A tryptophan on one of the target's helices lay amid several binder side chains, offering both a broad aromatic face and a ring nitrogen able to donate a hydrogen bond. It belonged to an HTH hxlR-type domain-containing protein from Bacteroidales, and its partner was a 69-residue, three-helix minibinder. All structures and binding effects described here were predicted by computer, not measured in a laboratory.

Target sequence: MTNKNVDPAYLACPIRQVISRFGDKWSMLVLYSLHNSETGVLRFSELHKHMTDCSQKMLSSTLKNLEQYNLIHREVYPVVPPRVEYSLTDTGKSLMPAISSLIDWANLHFDDVVTKQIL

Starting binder: SALEFFSDKQLRLMLVAAIAAVIMKKHGASEKDLEELDRKQIRLLKKENITRSDEDEIIRMLAEFLARR

Predicted starting complex, target first:
């Protein structure tokens, strides 16, 4: 049996750096929506349907940020009018075990945590 | 979605715990190991002031698990 000494401070920095890139509600909902889509590709309006409480300005900012960090891919097709589509990159796909786990956990434990907040 | 009912600080803590769970599962965590993580996470999420130190508690739990492997 092999023991491996792992320093918590060594783990904290990379974990927090990853979280800073997508650790907000709208980023996680975008990534989750793309992951769960049938085609793996959604247009802006299709993403917005999943997040009606997110303003169009906020969704646009979220998408630009996720593209900047190479978590989603934005494709513009040269048709009239232009068709713009979004999809997960390989890096974005690699995050989905964590994001799916978070969402599954939230759904399972909602009553344990949220009832004290007086909905 | 259930995410709308959690604060930003709660979501960060939940994401730290989700990453820890994924890593622990990859390294053979038992159901008991994951239940301990769940209990810790629930306790911390109920605090009025969730801080970076709370996130560090989960990261330390992960580090201790990995050191035993």
């Amino acid at each position: 049996m092999t023991n491996k000494n792992v320093d918590p401070a060594y783990l904290a920095c990379p974990i927090r750096q990853v979280i800073s890139r997508f650790g907000d509600k709208w980023s996680m909902l975008v990534l989750y929506s793309l992951h769960n889509s049938e085609t793996g590709v959604l247009r802006f309006s299709e993403l917005h349907k999943h997040m009606t409480d997110c303003s169009q300005k906020m969704l646009s900012s979220t998408l630009k940020n996720l593209e900047q960090y190479n978590l989603i891919h934005r494709e513009v097709y040269p048709v009239v009018p232009p068709r713009v589509e979004y999809s997960l990159t390989d890096t974005g796909k690699s995050l989905m075990p964590a994001i799916s786990s978070l969402i599954d956990w939230a759904n399972l434990h909602f009553d344990d945590v949220v009832t004290k907040q007086i909905l | 979605s259930a995410l709308e009912f959690f604060s930003d600080k709660q979501l960060r803590l939940m994401l730290v715990a989700a990453i820890a769970a994924v890593i622990m599962k990859k390294h053979g965590a038992s159901e008991k190991d994951l239940e301990e993580l769940d209990r810790k996470q629930i306790r911390l999420l109920k605090k009025e002031n969730i801080t970076r130190s709370d996130e560090d508690e989960i990261i330390r739990m992960l580090a201790e698990f990995l050191a035993r492997r």

That tryptophan, target W105, faced the binder's second helix. The first helix lay across target I19, F22 and L102, the opening loop reached target A106 and F110, and the third helix formed salt bridges with target R16. Each new design was built from, and compared with, the working design, meaning the best one so far.

Design 1 combined L to M at position 3 with I to V at position 59, and predicted binding was essentially unchanged. In the loop, methionine kept leucine's contacts with target L29 and I103 and added M28 and L102. In the third helix, valine met the same target residues as isoleucine: P8, L11 and A12. Neither replacement was kept.

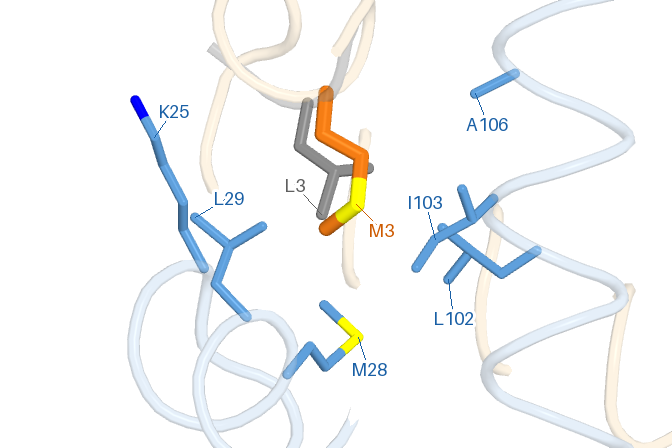
L to M at position 3, with the old side chain gray, the new one orange, and target residues including M28, L29, L102 and I103 blue. Here and below, any dashes link polar atoms that lie close in one sampled model; some don't hold up in repeat predictions, and the text doesn't count them.

Design 2, with E to D at position 4 and L to D at position 15, underperformed severely in silico and was discarded. It could not be placed reliably on the target. Binder L15 had rested against target I19, F22 and L102, so a charge among those nonpolar groups was a likelier cause than the shorter acid in the loop.

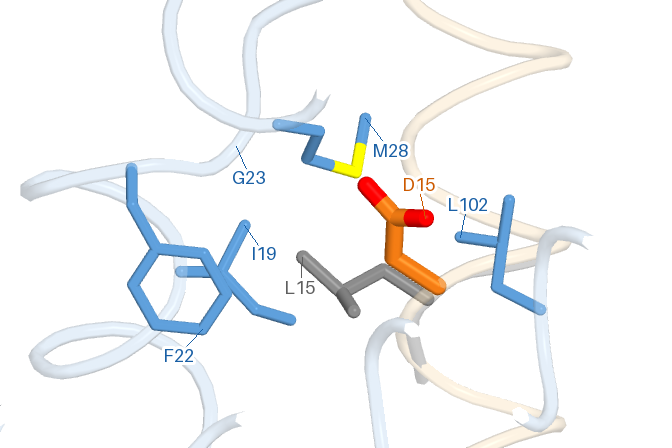
L to D at position 15, laid onto the earlier design's pose, near target I19, F22 and L102.

Replacing F to D at position 6 and Q to V at position 41 greatly reduced predicted binding, and design 3 was dropped. Its position on the target was also uncertain. Binder F6 had covered target A106, V113 and V114, a greasy patch ill suited to aspartate, while binder Q41 had leaned on target W105. Either replacement could have contributed.

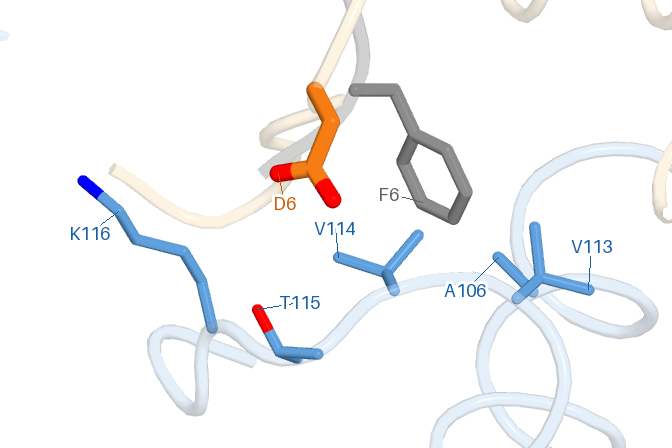
F to D at position 6, beside target A106, V113 and V114.

In design 4, D to Q at position 38 reduced predicted binding. The aspartate, in the second helix, had hydrogen-bonded to target W105, whereas the longer glutamine only grazed W105 and H109. Losing that bond was the probable cost, and aspartate stayed.

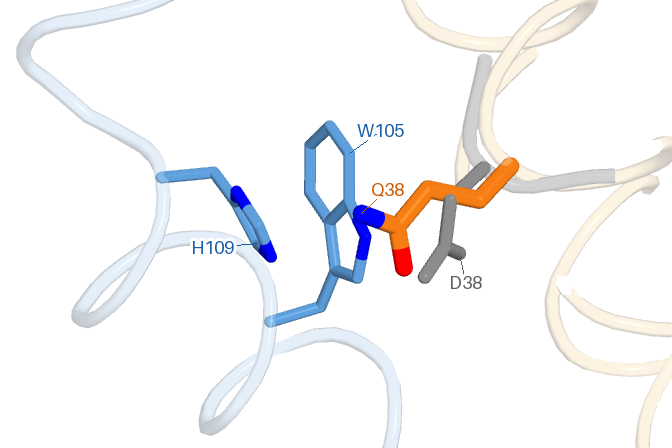
D to Q at position 38, with target W105 and H109.

Design 5 paired L to F at position 11 with L to V at position 15 and underperformed in silico. The new ring extended beyond target K25 and M28 to G23, D24 and L102. Valine, however, gave up target F22 and L102, touching I19 and M28. It may have underfilled its site, although the ring's effect could not be separated. Both leucines remained.

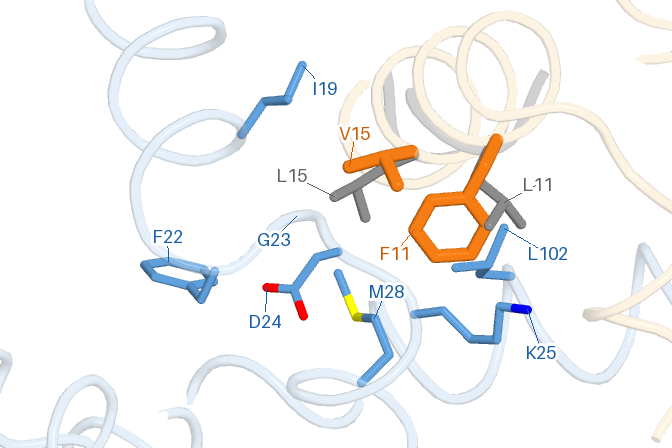
L to F at position 11 and L to V at position 15, among target I19, F22, K25, M28 and L102.

With Q to L at position 10 and L to Q at position 15, design 6 had sharply reduced predicted binding and was set aside. Leucine firmed up a faint contact with target V113. Glutamine lost target F22 and hydrogen-bonded to the backbone of G23, which plausibly did not repay the cost of moving an amide from water into nonpolar surroundings.

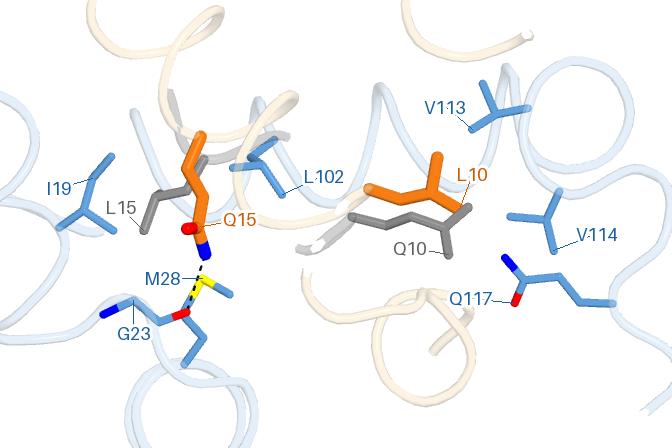
L to Q at position 15 and Q to L at position 10, with target I19, G23, L102 and V113.

Design 7, D to M at position 38, underperformed in silico and was not kept. Methionine lay against target W105 without aspartate's hydrogen bond, suggesting that nonpolar contact was a poor substitute here.

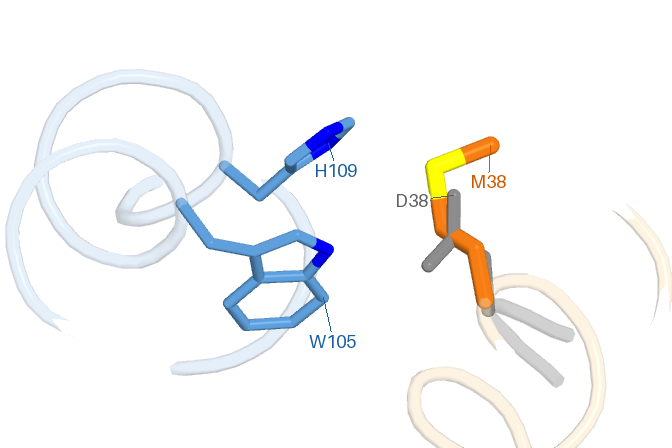
D to M at position 38, beside target W105 and H109.

In design 8, A to R at position 21 improved predicted binding. Alanine had made no lasting contact, but arginine reached from the first helix to target W105. Binder M14 lost its own contact with that ring, while binder I42 gained target V113. The longer reach probably helped, and this became the working design.

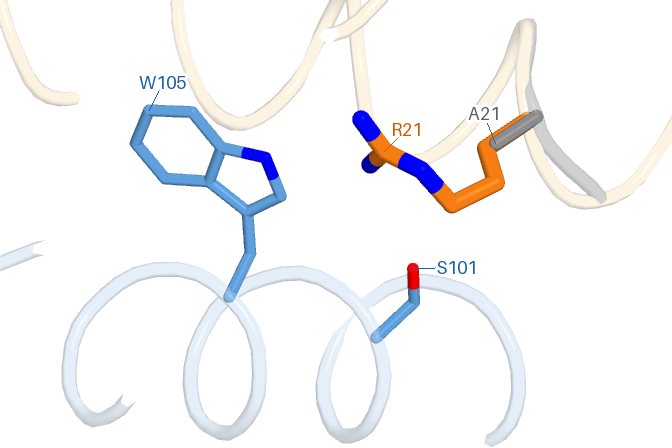
A to R at position 21, with target S101 and W105.

Design 9 added A to I at position 2 and D to N at position 38, and it outperformed the working design in silico. Where alanine had brushed target N107 and F110, isoleucine settled against both and against A106. Asparagine preserved the hydrogen bond to target W105 and formed another to H109, as suits an amide that can both accept and donate. Either could have supplied the gain, and both were carried forward.

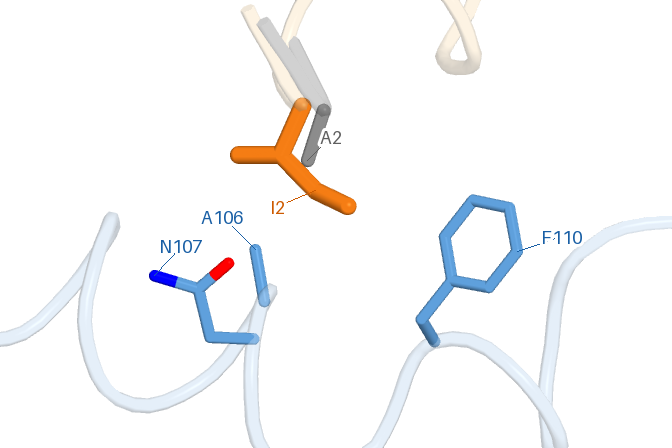
A to I at position 2, beside target A106, N107 and F110.

Together, L to M at position 3 and R to W at position 12 reduced predicted binding, so design 10 was dropped. Methionine traded target K25 for I103. Tryptophan kept target I19, added S20 and removed a positive charge near target R16. These contacts did not readily explain the result, though binder S1 and L11 lost target L29 and M28, respectively.

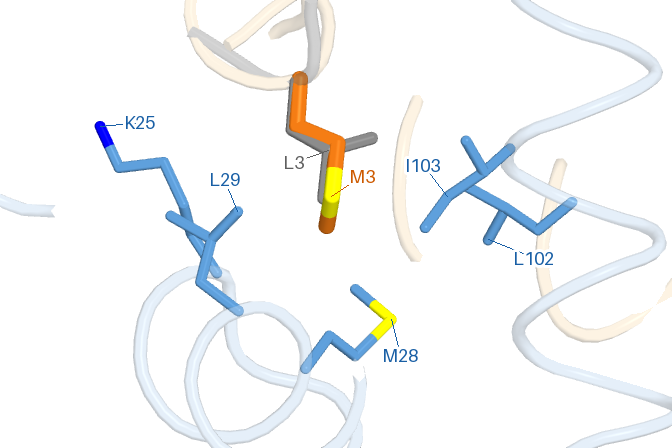
L to M at position 3, among target K25, M28, L29 and I103.

Design 11 carried I to R at position 2 and R to I at position 21, and it underperformed in silico. The loop arginine lacked isoleucine's contact with target A106. In the working design, binder R21 hydrogen-bonded to target S101 and lay against W105, whereas its replacement scarcely reached S101. Either loss may have mattered, and the pair was rejected.

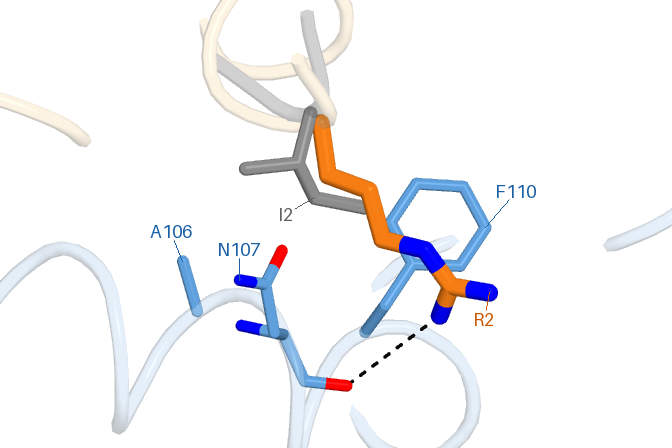
I to R at position 2, with target A106, N107 and F110.

For design 12, A to Y at position 18 and N to Y at position 38 greatly reduced predicted binding. Binder Y18 lost alanine's contact with target L102, perhaps because the ring was too bulky to sit there. Binder Y38 hydrogen-bonded to target H109 and D112 but no longer to W105, though it still touched that ring. Neither tyrosine was retained.

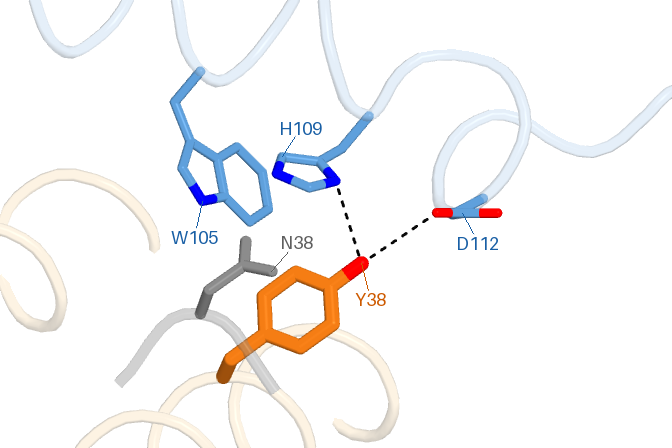
N to Y at position 38, near target W105, H109 and D112.

Design 13, with I to A at position 2 and F to Y at position 5, underperformed in silico and was discarded. Alanine kept target A106 but lost N107 and F110, while tyrosine kept target F110 but lost V114. The loop's thinner coverage of this surface was a plausible cause.

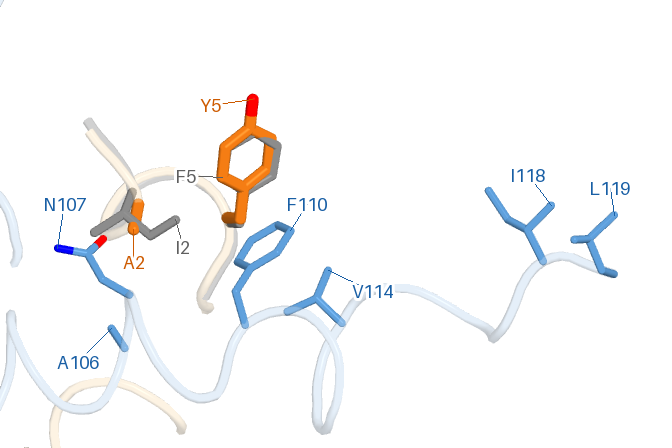
I to A at position 2 and F to Y at position 5, with target A106, N107, F110 and V114.

R to E at position 52 left predicted binding about the same in design 14. Glutamate removed a like-charge pairing with target R16 and kept the backbone hydrogen bond to it, while binder R21 slipped off target W105. The seemingly favorable charge reversal brought no net benefit and was not adopted.

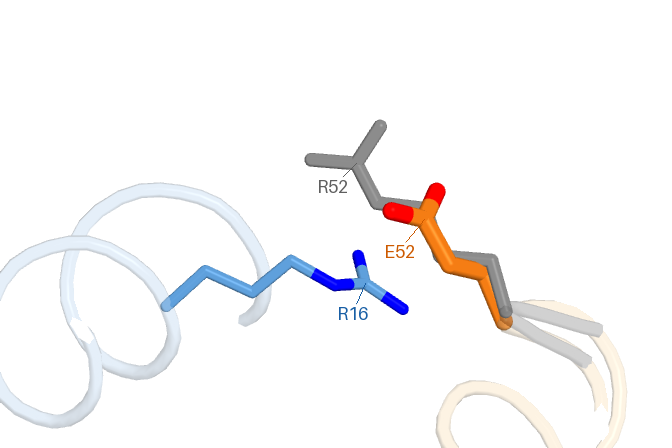
R to E at position 52, beside target R16.

Design 15 joined L to F at position 15 with Q to L at position 41, and predicted binding improved. Phenylalanine kept target I19 and L102 and exchanged F22 and M28 for V18, G23, L95 and I99, apparently filling the hydrophobic pocket more fully. Binder L41 stayed against target W105 without the hydrogen bond glutamine had made. The credit could not be divided, and both entered the working design.

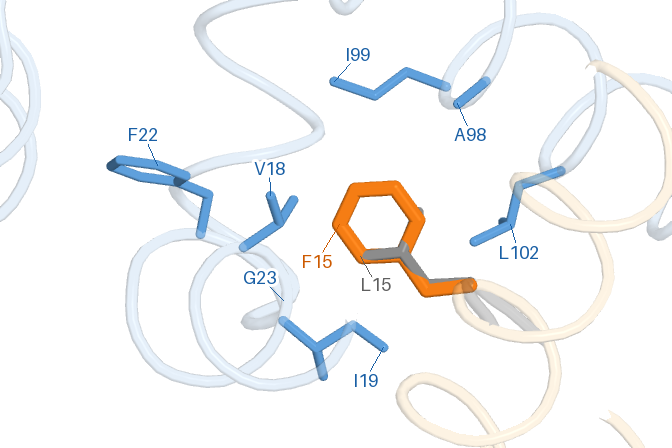
L to F at position 15, among target V18, I19, F22, G23, I99 and L102.

After E to I at position 4, in design 16, predicted binding was effectively unchanged. Glutamate had sat near the similarly charged target D53, and isoleucine only skimmed D53 and K25. Any repulsion there seemed unimportant, and glutamate remained.

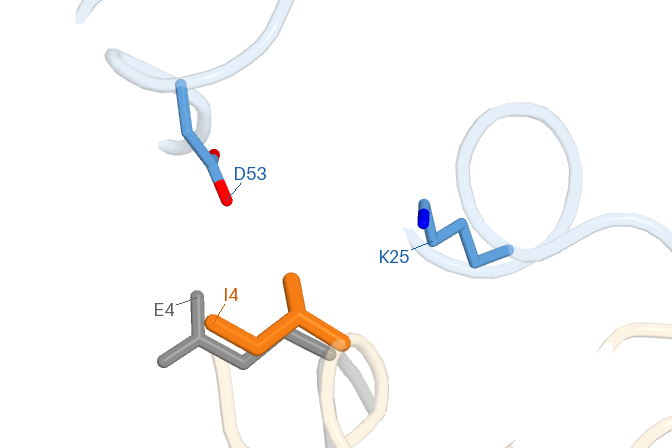
E to I at position 4, with target K25 and D53.

Design 17, combining F to K at position 5 and R to E at position 52, roughly matched the working design in silico and did not displace it. Lysine maintained the contact with target F110, possibly through its hydrocarbon stem. Glutamate still touched target R16, though the backbone hydrogen bond was gone.

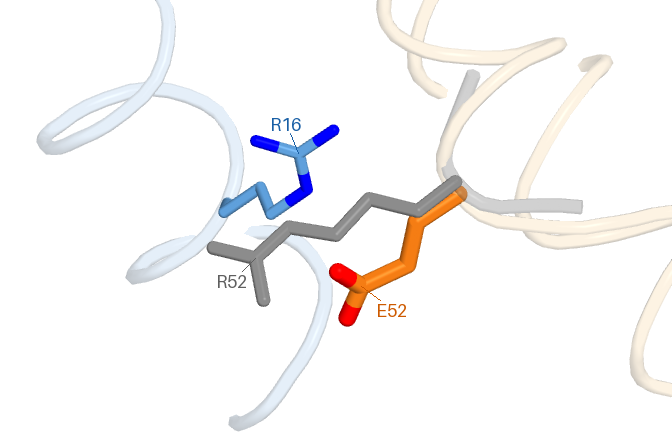
R to E at position 52, shown with target R16.

In design 18, E to G at position 4 and V to T at position 16 made no clear difference to predicted binding. Glycine removed the charge near target D53, and threonine held target I19 but lost I15. Binder R52 and E55 lost their backbone hydrogen bond and salt bridge, respectively, to target R16, without evident net cost. Neither replacement was kept.

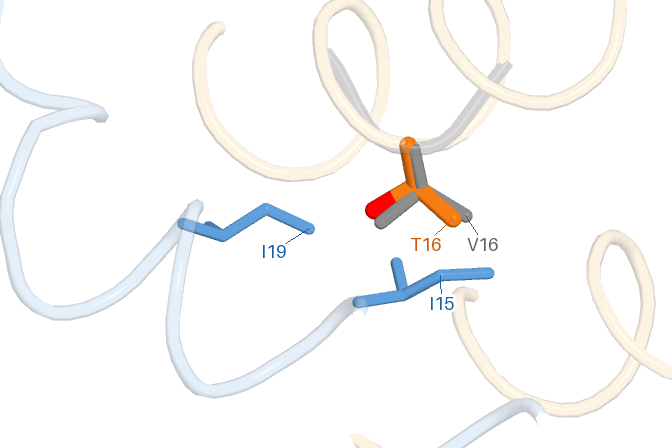
V to T at position 16, beside target I15 and I19.

Design 19 introduced R to A at position 60 and L to I at position 62, with predicted binding about unchanged. Alanine, like arginine, hardly reached target P8, and isoleucine took over leucine's contact with target L11. This part of the third helix appeared tolerant, and the working design stood.

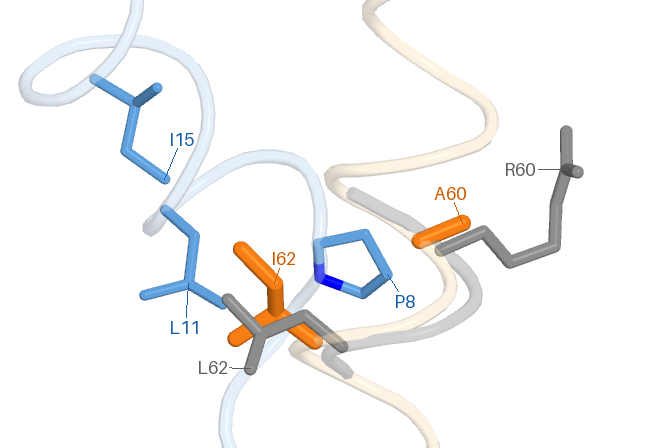
L to I at position 62 and R to A at position 60, near target P8, L11 and I15.

The best overall was design 15, which far outperformed the starting binder in silico and had a confidently predicted interface. It carried A to I at position 2, L to F at position 15, A to R at position 21, D to N at position 38 and Q to L at position 41.

Final binder: SILEFFSDKQLRLMFVAAIARVIMKKHGASEKDLEELNRKLIRLLKKENITRSDEDEIIRMLAEFLARR

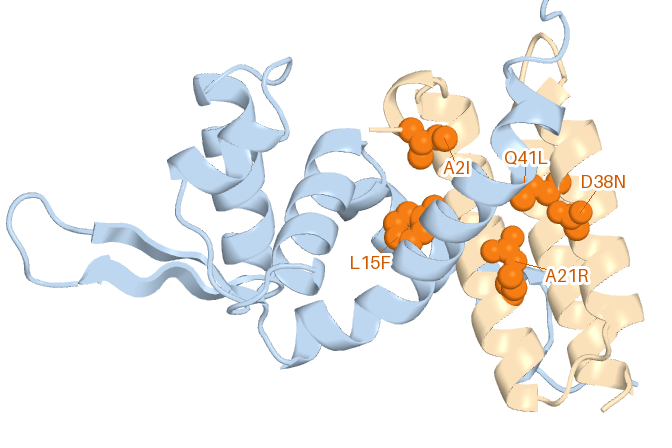
The whole final complex, with the target pale blue, the binder pale orange and the side chains that differ from the start as orange spheres.

The predictions favored a large hydrophobic residue at binder position 15, with phenylalanine reaching among target V18, I19, L95, I99 and L102. Around target W105, they favored arginine at binder position 21 and a short hydrogen-bonding side chain, aspartate or asparagine, at 38, while accommodating leucine at 41. In the loop, binder I2 and F6 supplied nonpolar cover for target A106 and F110. Of the retained replacements, only the arginine was tested alone.

Designs fared worse in silico with a charged, polar or smaller residue at binder position 15, a residue at 38 that lost the hydrogen bond to target W105, aspartate at 6 or tyrosine at 18, although only position 38 was examined in isolation. Removing like-charge pairings at binder positions 4 and 52 gave no predicted gain. The models chiefly rewarded well-filled nonpolar surfaces and a well-placed hydrogen bond to the target's tryptophan.